# A helical minibinder against an anti-sigma factor antagonist

The starting design is a 64-residue minibinder with three helices, two of which lie against its target, an anti-sigma factor antagonist from Actinomycetes. All structures and binding effects described here come from computation, not from measurement.

Target sequence: MSTLTVTRRDSATGPVLDVTGSLDYDHASTLRHEVRLLALESGQCLSIDLSGLDFCDSSGISALLAARQHALAAGADIALLAVPANTLRIMSMVGLNRVFTIHPGTA

Starting design: SEPETARALERFLRSIAEGSPRILPDFRDALGLAMRVIEADPRPSPEFLAMAQRIVRSYVESQQ

The two are predicted to dock like this:
């Protein structure tokens, strides 16, 4: 049975969302909801830590792009942390590595 | 057959990317099809990848 857990923590540069489990059609709305609750400020960076990500489909990618739009609308930056190798390969092949700032470690 | 399926998916994605933006192509559906091809084929054609990348780029630019 797949699940998704999204929890928030803070860093020196802004909020961090820890994403664990399956970011997919059934659960993408959970990430969208957590992002909408953020009070991002101009100059901050929203980090999404994907080290616990088990699965990601196109609904998951769309939710990540929605998070990007939310951050940009607030005048903030966005970064993805610790994207698992199989997800990173697919993202790179469709050009998402040029859309997202991607860091290999967690914040 | 796999070659016929890949060509059919490529034509569909080309239609979404180039000729039918007004007929409701859902980005999630188009990207989902592209991701399934990549998962099934370790070496997708350069033309397919360019098209998938065009779909993503066009979507991102439309949000600005």
């Amino acid at each position: 049975m797949s699940t998704l857990t999204v929890t928030r923590r803070d860093s020196a540069t802004g909020p961090v969302l820890d994403v664990t489990g399956s970011l997919d059609y059934d659960h993408a709305s959970t990430l969208r909801h957590e992002v909408r609750l953020l009070a991002l400020e101009s100059g901050q960076c929203l980090s999404i830590d994907l080290s616990g990500l088990d699965f990601c489909d196109s609904s998951g990618i769309s939710a990540l792009l929605a998070a990007r739009q939310h951050a940009l609308a607030a005048g903030a930056d966005i970064a993805l942390l610790a994207v698992p190798a199989n997800t990173l390969r697919i993202m790179s092949m469709v050009g998402l590595n040029r859309v997202f700032t991607i860091h290999p470690g967690t914040a | 057959s796999e070659p016929e399926t890949a060509r059919a998916l490529e034509r569909f994605l080309r239609s979404i990317a180039e000729g039918s933006p007004r007929i409701l192509p859902d980005f999630r559906d188009a990207l989902g099809l592209a991701m399934r091809v990549i998962e099934a084929d370790p070496r997708p054609s350069p033309e397919f990848l360019a098209m998938a990348q065009r779909i993503v780029r066009s979507y991102v630019e439309s949000q600005q």

Binder helix 2 runs from the target's Leu65 and Ser62, past its Ser58 and Ile61, to its Ile90 and Met93. A loop turns beside target Arg89, and helix 3 returns across target Val94, Leu96 and Val99 to finish at Gln69. The site is thus a hydrophobic patch bordered by polar residues. Each variant is made from the working design, meaning the best so far, and compared with it.

## The central helix and its flanks

The first variant combines Pro44→Met and Val60→Asp. Pro44, in the binder's loop, rests on target Met93, while Val60, in helix 3, meets target Val99. The result is a large predicted loss of binding, and the binder can no longer be placed reliably. Aspartate beside a valine probably gives up water without finding a partner for its charge, and removing proline may loosen the loop. Either substitution could be responsible, or both.

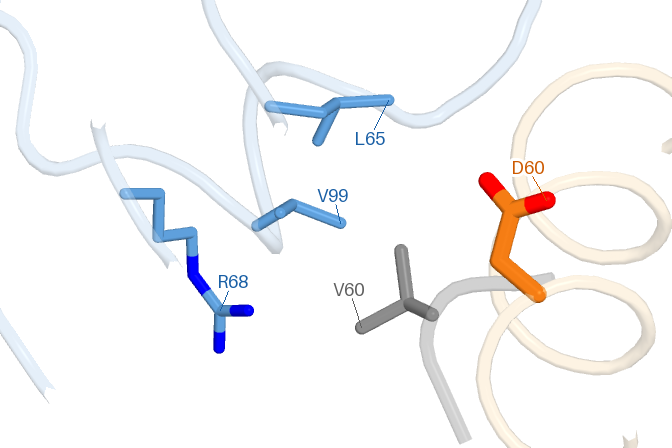
Val60→Asp laid onto the earlier design's pose, with the old side chain gray, the new one orange, and target Leu65, Arg68 and Val99 blue. Throughout, dashed lines are the polar contacts of just the one model drawn; some don't hold up in repeat predictions, and the text doesn't count them.

Next come Leu31→Tyr and Asp41→Leu. Leu31 sits midway along helix 2 against target Ser58, Ile61 and Val94, and Asp41, in the loop, grazes target Arg89. Predicted binding is much weaker. Tyr31 touches target Ser58 and hydrogen-bonds to its backbone but gives up the two hydrophobic partners, while Leu41 has no lasting contact. Binder Phe27 and Arg28 also lose contacts, although Met35, Ile38 and Tyr59 gain some. A rigid ring with a polar tip may fit poorly in leucine's space, but its effect cannot be separated from the loop substitution.

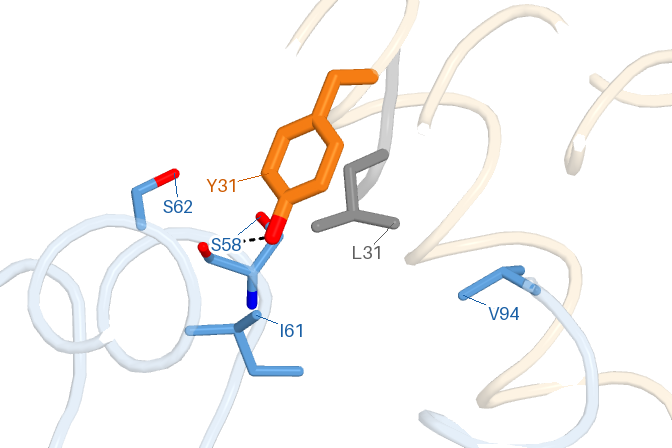
Leu31→Tyr beside target Ser58, Ile61, Ser62 and Val94.

Another variant pairs Arg28→Ile with Ser58→Ala. Arg28, in helix 2, lies against target Ser59 and Ser62, and its backbone hydrogen-bonds to target Ser58. The binder's own Ser58, in helix 3, has no regular partner on the target. The pair is predicted to improve binding, and both substitutions enter the working design.

Ile28 keeps arginine's contacts and adds packing against target Ser58, while binder Phe27 now also reaches target Ser62. A compact hydrocarbon may fit these small serines better, and it removes a positive charge near target Arg32. Ala58 stays off the interface but could stabilize its helix, so neither substitution can take sole credit.

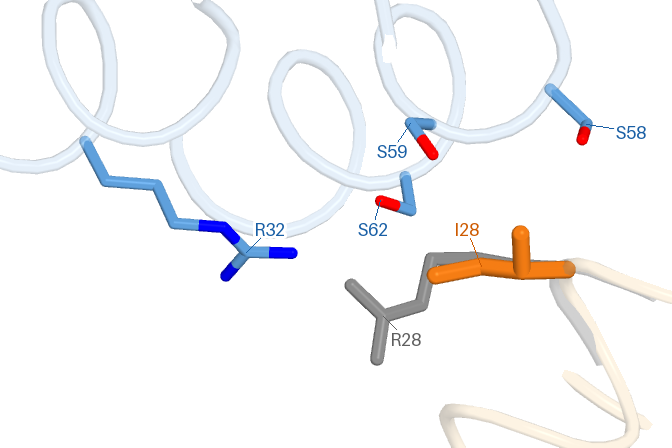
Arg28→Ile with target Arg32, Ser58, Ser59 and Ser62.

Val37→Ala shortens a helix 2 residue that makes no consistent target contact. It is predicted to impair binding. Ala37 has no target partner either, yet the pose moves: binder Ile28 loses its packing and hydrogen bond at target Ser58, and helix 2 picks up contacts with target Leu65, Gln69 and Leu96. No direct contact explains the shift, though valine may support the binder's own fold.

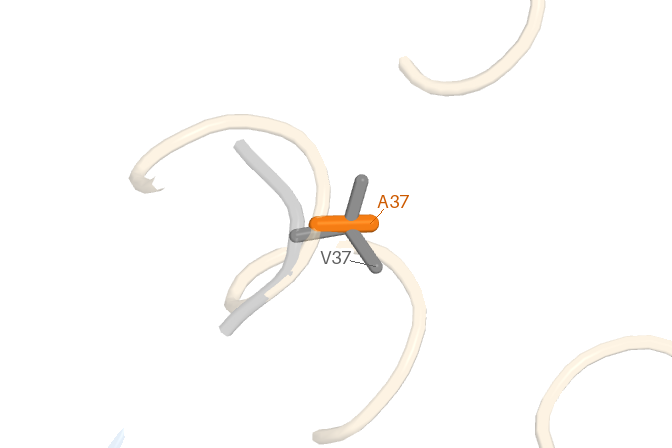
Val37→Ala, with the old binder laid onto the new pose and no target residue close enough to draw.

## Around the hydrophobic patch

Gln53→Leu replaces a helix 3 residue that hydrogen-bonds to the backbone of target Met93 and leans on target Val94. The predicted loss is large, and no dependable bound arrangement emerges. Leucine is similar in size but has no amide, so it probably leaves a backbone carbonyl covered and unpaired. Even a hydrophobic patch can need a polar partner.

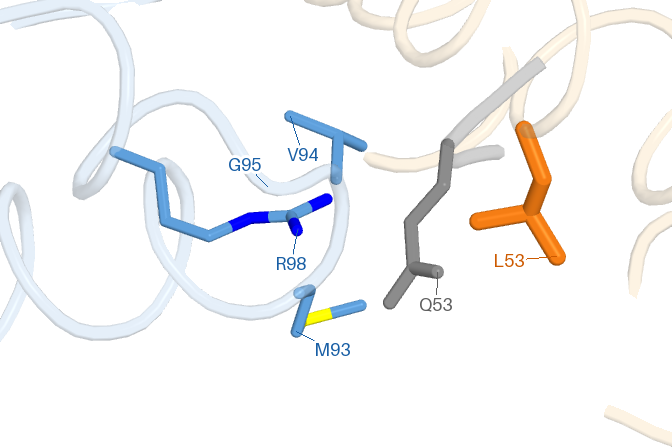
Gln53→Leu near target Met93, Val94, Gly95 and Arg98.

Leu24→Ala trims a residue early in helix 2 that only brushes target Arg32 and Ser62. Predicted binding falls sharply. Ala24 loses even those light contacts, which seems too little to explain the outcome. Leucine may shield the edge of the interface or help hold this end of the helix in place.

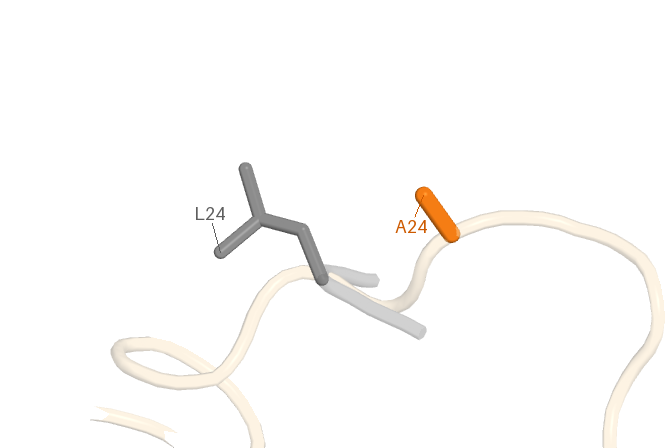
Leu24→Ala, with the old binder superimposed on the new pose and no target residue within drawing range.

Phe27→Ala and Pro44→Asp are made together. Phe27, in helix 2, covers target Ser62 and Leu65, and Pro44 meets target Met93. The combination is predicted to impair binding severely, leaving the pose uncertain. Alanine cannot fill the space of a phenyl ring, and aspartate brings a charge toward a methionine. Both ends of the interface plausibly suffer, in unknown proportions.

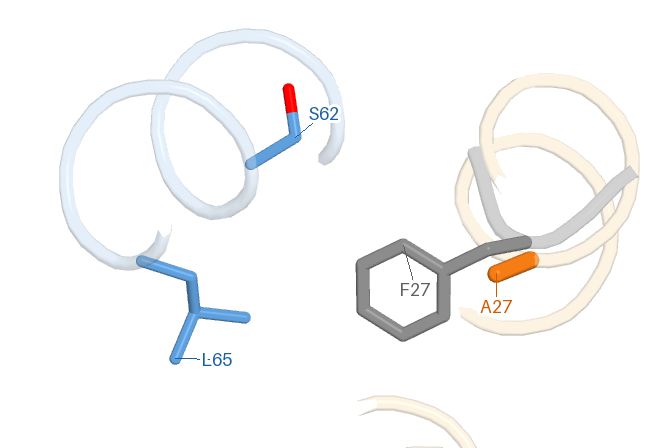
Phe27→Ala laid onto the earlier design's pose, with target Ser62 and Leu65.

Leu24→Lys and Ala52→Gly alter two marginal contacts: that of Leu24 with target Arg32 and Ser62, and that of Ala52, in helix 3, with target Val94. A large predicted loss follows. Lys24 puts a positive charge close to target Arg32, while Gly52 still skims target Val94. Binder Phe27 and Leu31 lose their respective contacts with target Ser62 and Val94. Repulsion and glycine's poor helix-forming tendency may both contribute. Since uncharged alanine also fares badly at position 24, losing leucine may matter in itself.

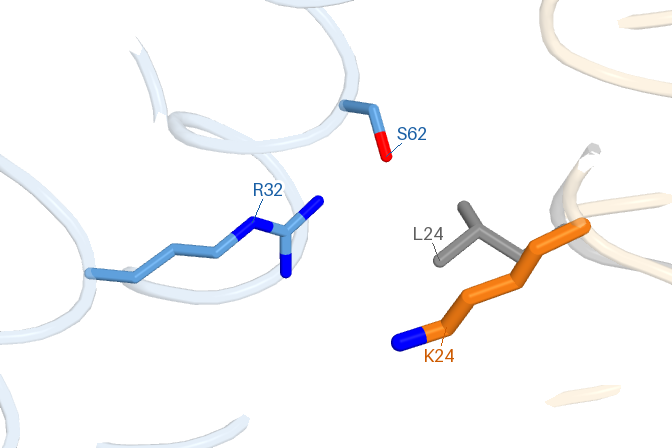
Leu24→Lys beside target Arg32 and Ser62.

## The end of helix 2 and the loop

Met35→Leu and Glu39→Met change successive turns of helix 2. Met35 spans target Asp57, Ser58 and Ile90, and Glu39 also touches that isoleucine. Predicted binding is far weaker. In a shifted pose, Leu35 meets target Ser58, Ile61 and Val94, while Met39 takes over target Asp57 and Ile90. Further along, binder Ile28 lets go of target Ser58, and Phe27 of target Ser62. The new packing may pull the helix out of register, though neither substitution is tested alone.

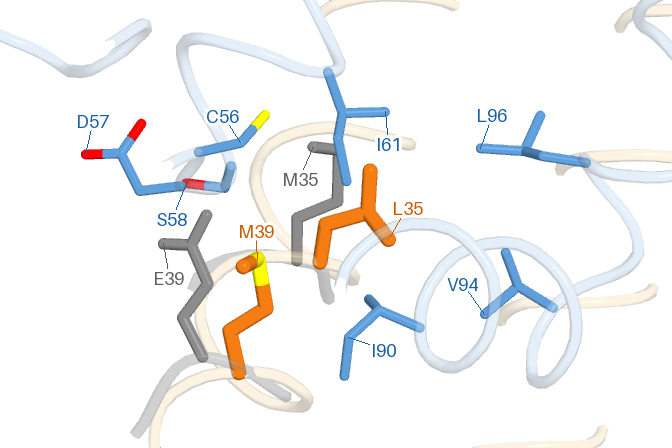
Met35→Leu and Glu39→Met, with the old binder laid onto the new pose, among target residues including Asp57, Ser58, Ile61, Ile90 and Val94.

Pro44→Ala changes only the loop residue that rests on target Met93. This brings a predicted loss. Ala44 does not hold the contact, and the binder slides, with Ile28 leaving target Ser58 and reaching target Leu65 and Gln69. Proline's ring probably supplies both a nonpolar surface and a restrained backbone, a reading that also fits the variants carrying methionine or aspartate here.

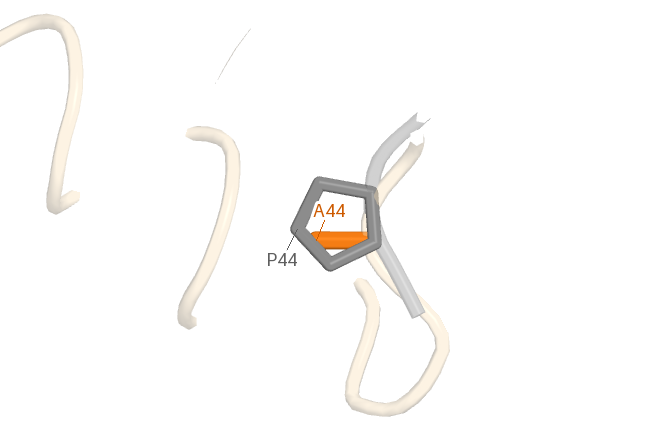
Pro44→Ala, with the old binder overlaid on the new pose and no target residue near enough to show.

## The helix 3 face and its surroundings

Ala52→Ile enlarges the residue that lightly touches target Val94. Predicted binding is essentially unchanged, so alanine stays. Ile52 packs against that valine and binder Gln53 reaches target Gly95, while binder Ile38 replaces Glu39 against target Ile90. There appears to be room for a larger side chain, but added contact need not mean added benefit.

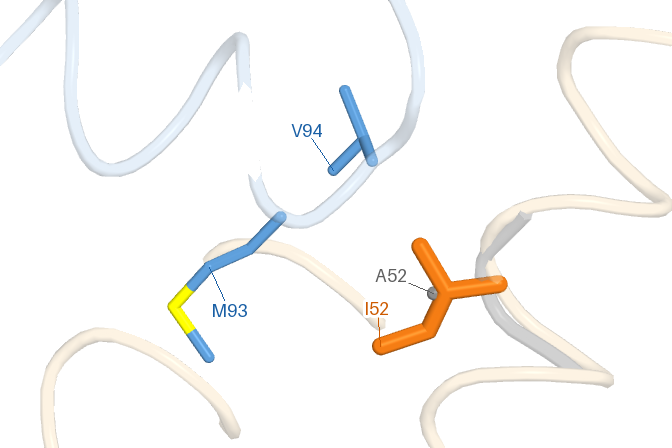
Ala52→Ile with target Met93 and Val94.

Val60→Leu lengthens the side chain facing target Val99. Binding is predicted to weaken. Leu60 reaches both Arg98 and Val99 on the target, but binder Gln63 loses its packing and backbone hydrogen bond with target Gln69. The extra bulk may prop the end of helix 3 away from the surface.

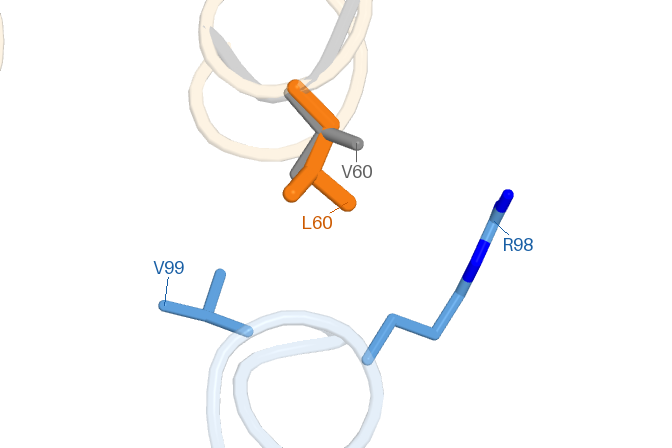
Val60→Leu by target Arg98 and Val99, with the old binder laid onto the new pose.

Tyr59→Arg replaces a helix 3 ring that lies on target Leu65. The substitution is predicted to impair binding. Arg59 makes only glancing contact with target Ser62 and Leu65, although binder Gln53 gains a hydrogen bond to target Arg98. A flexible, charged chain probably covers leucine less well than a broad ring does.

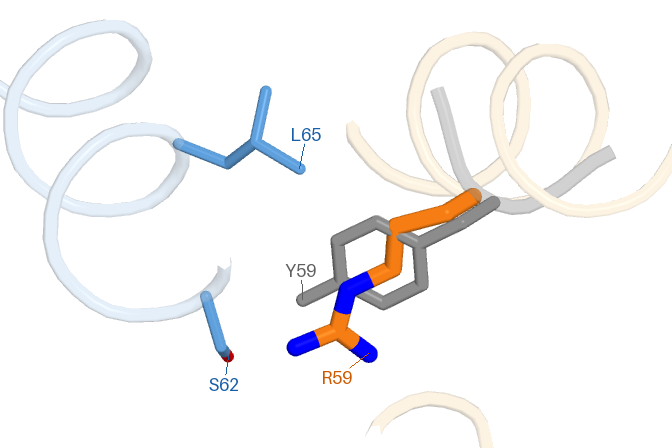
Tyr59→Arg next to target Ser62 and Leu65.

Phe27→Gln alters the helix 2 ring that shares target Leu65 with Tyr59 and also covers target Ser62. The predicted loss is large, with no trustworthy pose to inspect. Because this substitution stands alone, it shows the importance of Phe27 more directly than the paired alanine variant does. Both are consistent with a need for a large nonpolar surface here.

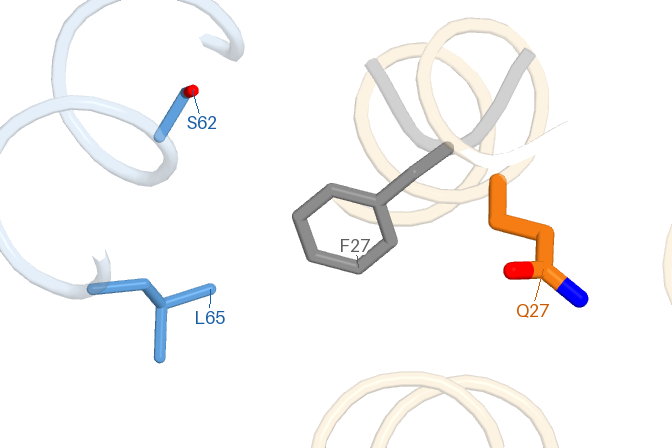
Phe27→Gln with target Ser62 and Leu65.

Arg57→Met changes a helix 3 residue that has no persistent target contact. The outcome is a predicted gain, and Met57 joins the working design. It just reaches target Val99, and the backbone of binder Asp41 gains a hydrogen bond to target Arg89. So light a touch may not be the whole explanation: methionine also removes a positive charge near target Arg98, which could ease repulsion.

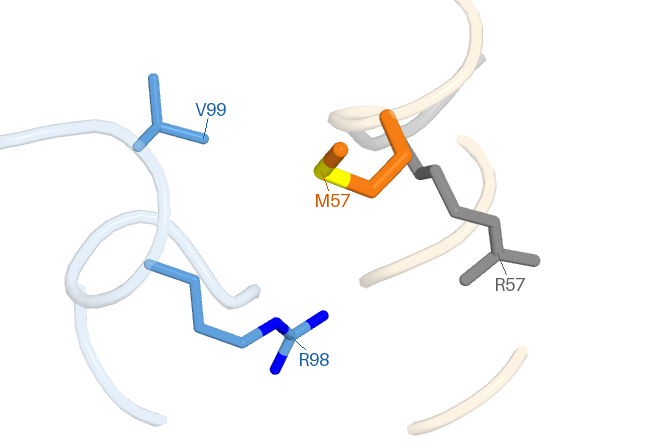
Arg57→Met near target Arg98 and Val99.

Glu2→Asp shortens an acidic residue in helix 1, outside the interface. Predicted binding stays about the same, and glutamate is retained. Asp2 likewise has no target partner, and keeping the charge at such a position probably changes little.

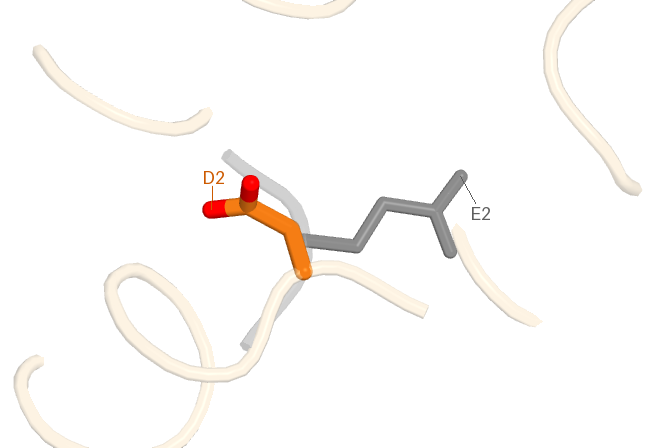
Glu2→Asp, with no target residue close enough to appear.

## What the target wants from a binder

The best design overall carries Arg28→Ile, Arg57→Met and Ser58→Ala. Its predicted binding is much stronger than that of the starting design, and its interface is modelled with confidence.

Final design: SEPETARALERFLRSIAEGSPRILPDFIDALGLAMRVIEADPRPSPEFLAMAQRIVMAYVESQQ

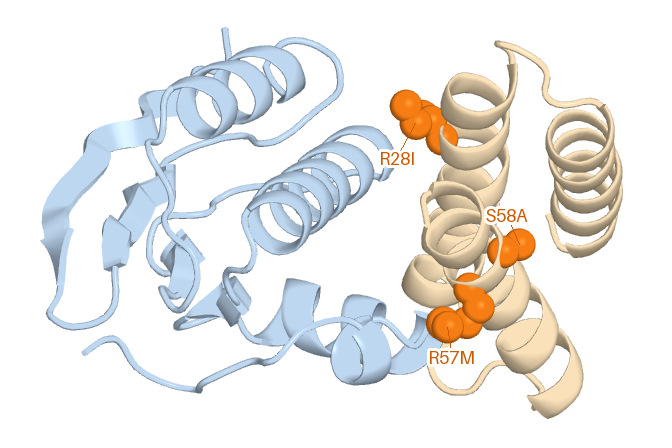
The whole final complex, with the target pale blue, the binder pale orange, and the substituted side chains Ile28, Met57 and Ala58 as orange spheres.

The predictions favor a closely fitted hydrophobic face. Aromatic rings at binder positions 27 and 59 cover target Leu65. Binder Leu31 and Met35 lie over target Ile61, Ile90 and Val94, and a compact valine at position 60 meets target Val99. Binder Ile38, Leu49 and Val56 complete this face, though their preferences are untested. Leucine at 24, valine at 37 and proline at 44 appear to support it.

Polar contacts are favored at particular points. Binder Gln53 offers an amide to the backbone of target Met93, and the binder's backbone hydrogen-bonds to target Ser58, Gln69 and Arg89. At binder positions 28 and 57, nonpolar side chains are preferred to arginine, although only position 57 is tested alone.

The predictions argue against polar or charged replacements on the hydrophobic face, against removing the Gln53 amide, and probably against positive charges near target Arg32 and Arg98. They also disfavor new packing that comes at the cost of the existing holds on target Ser58 and Gln69.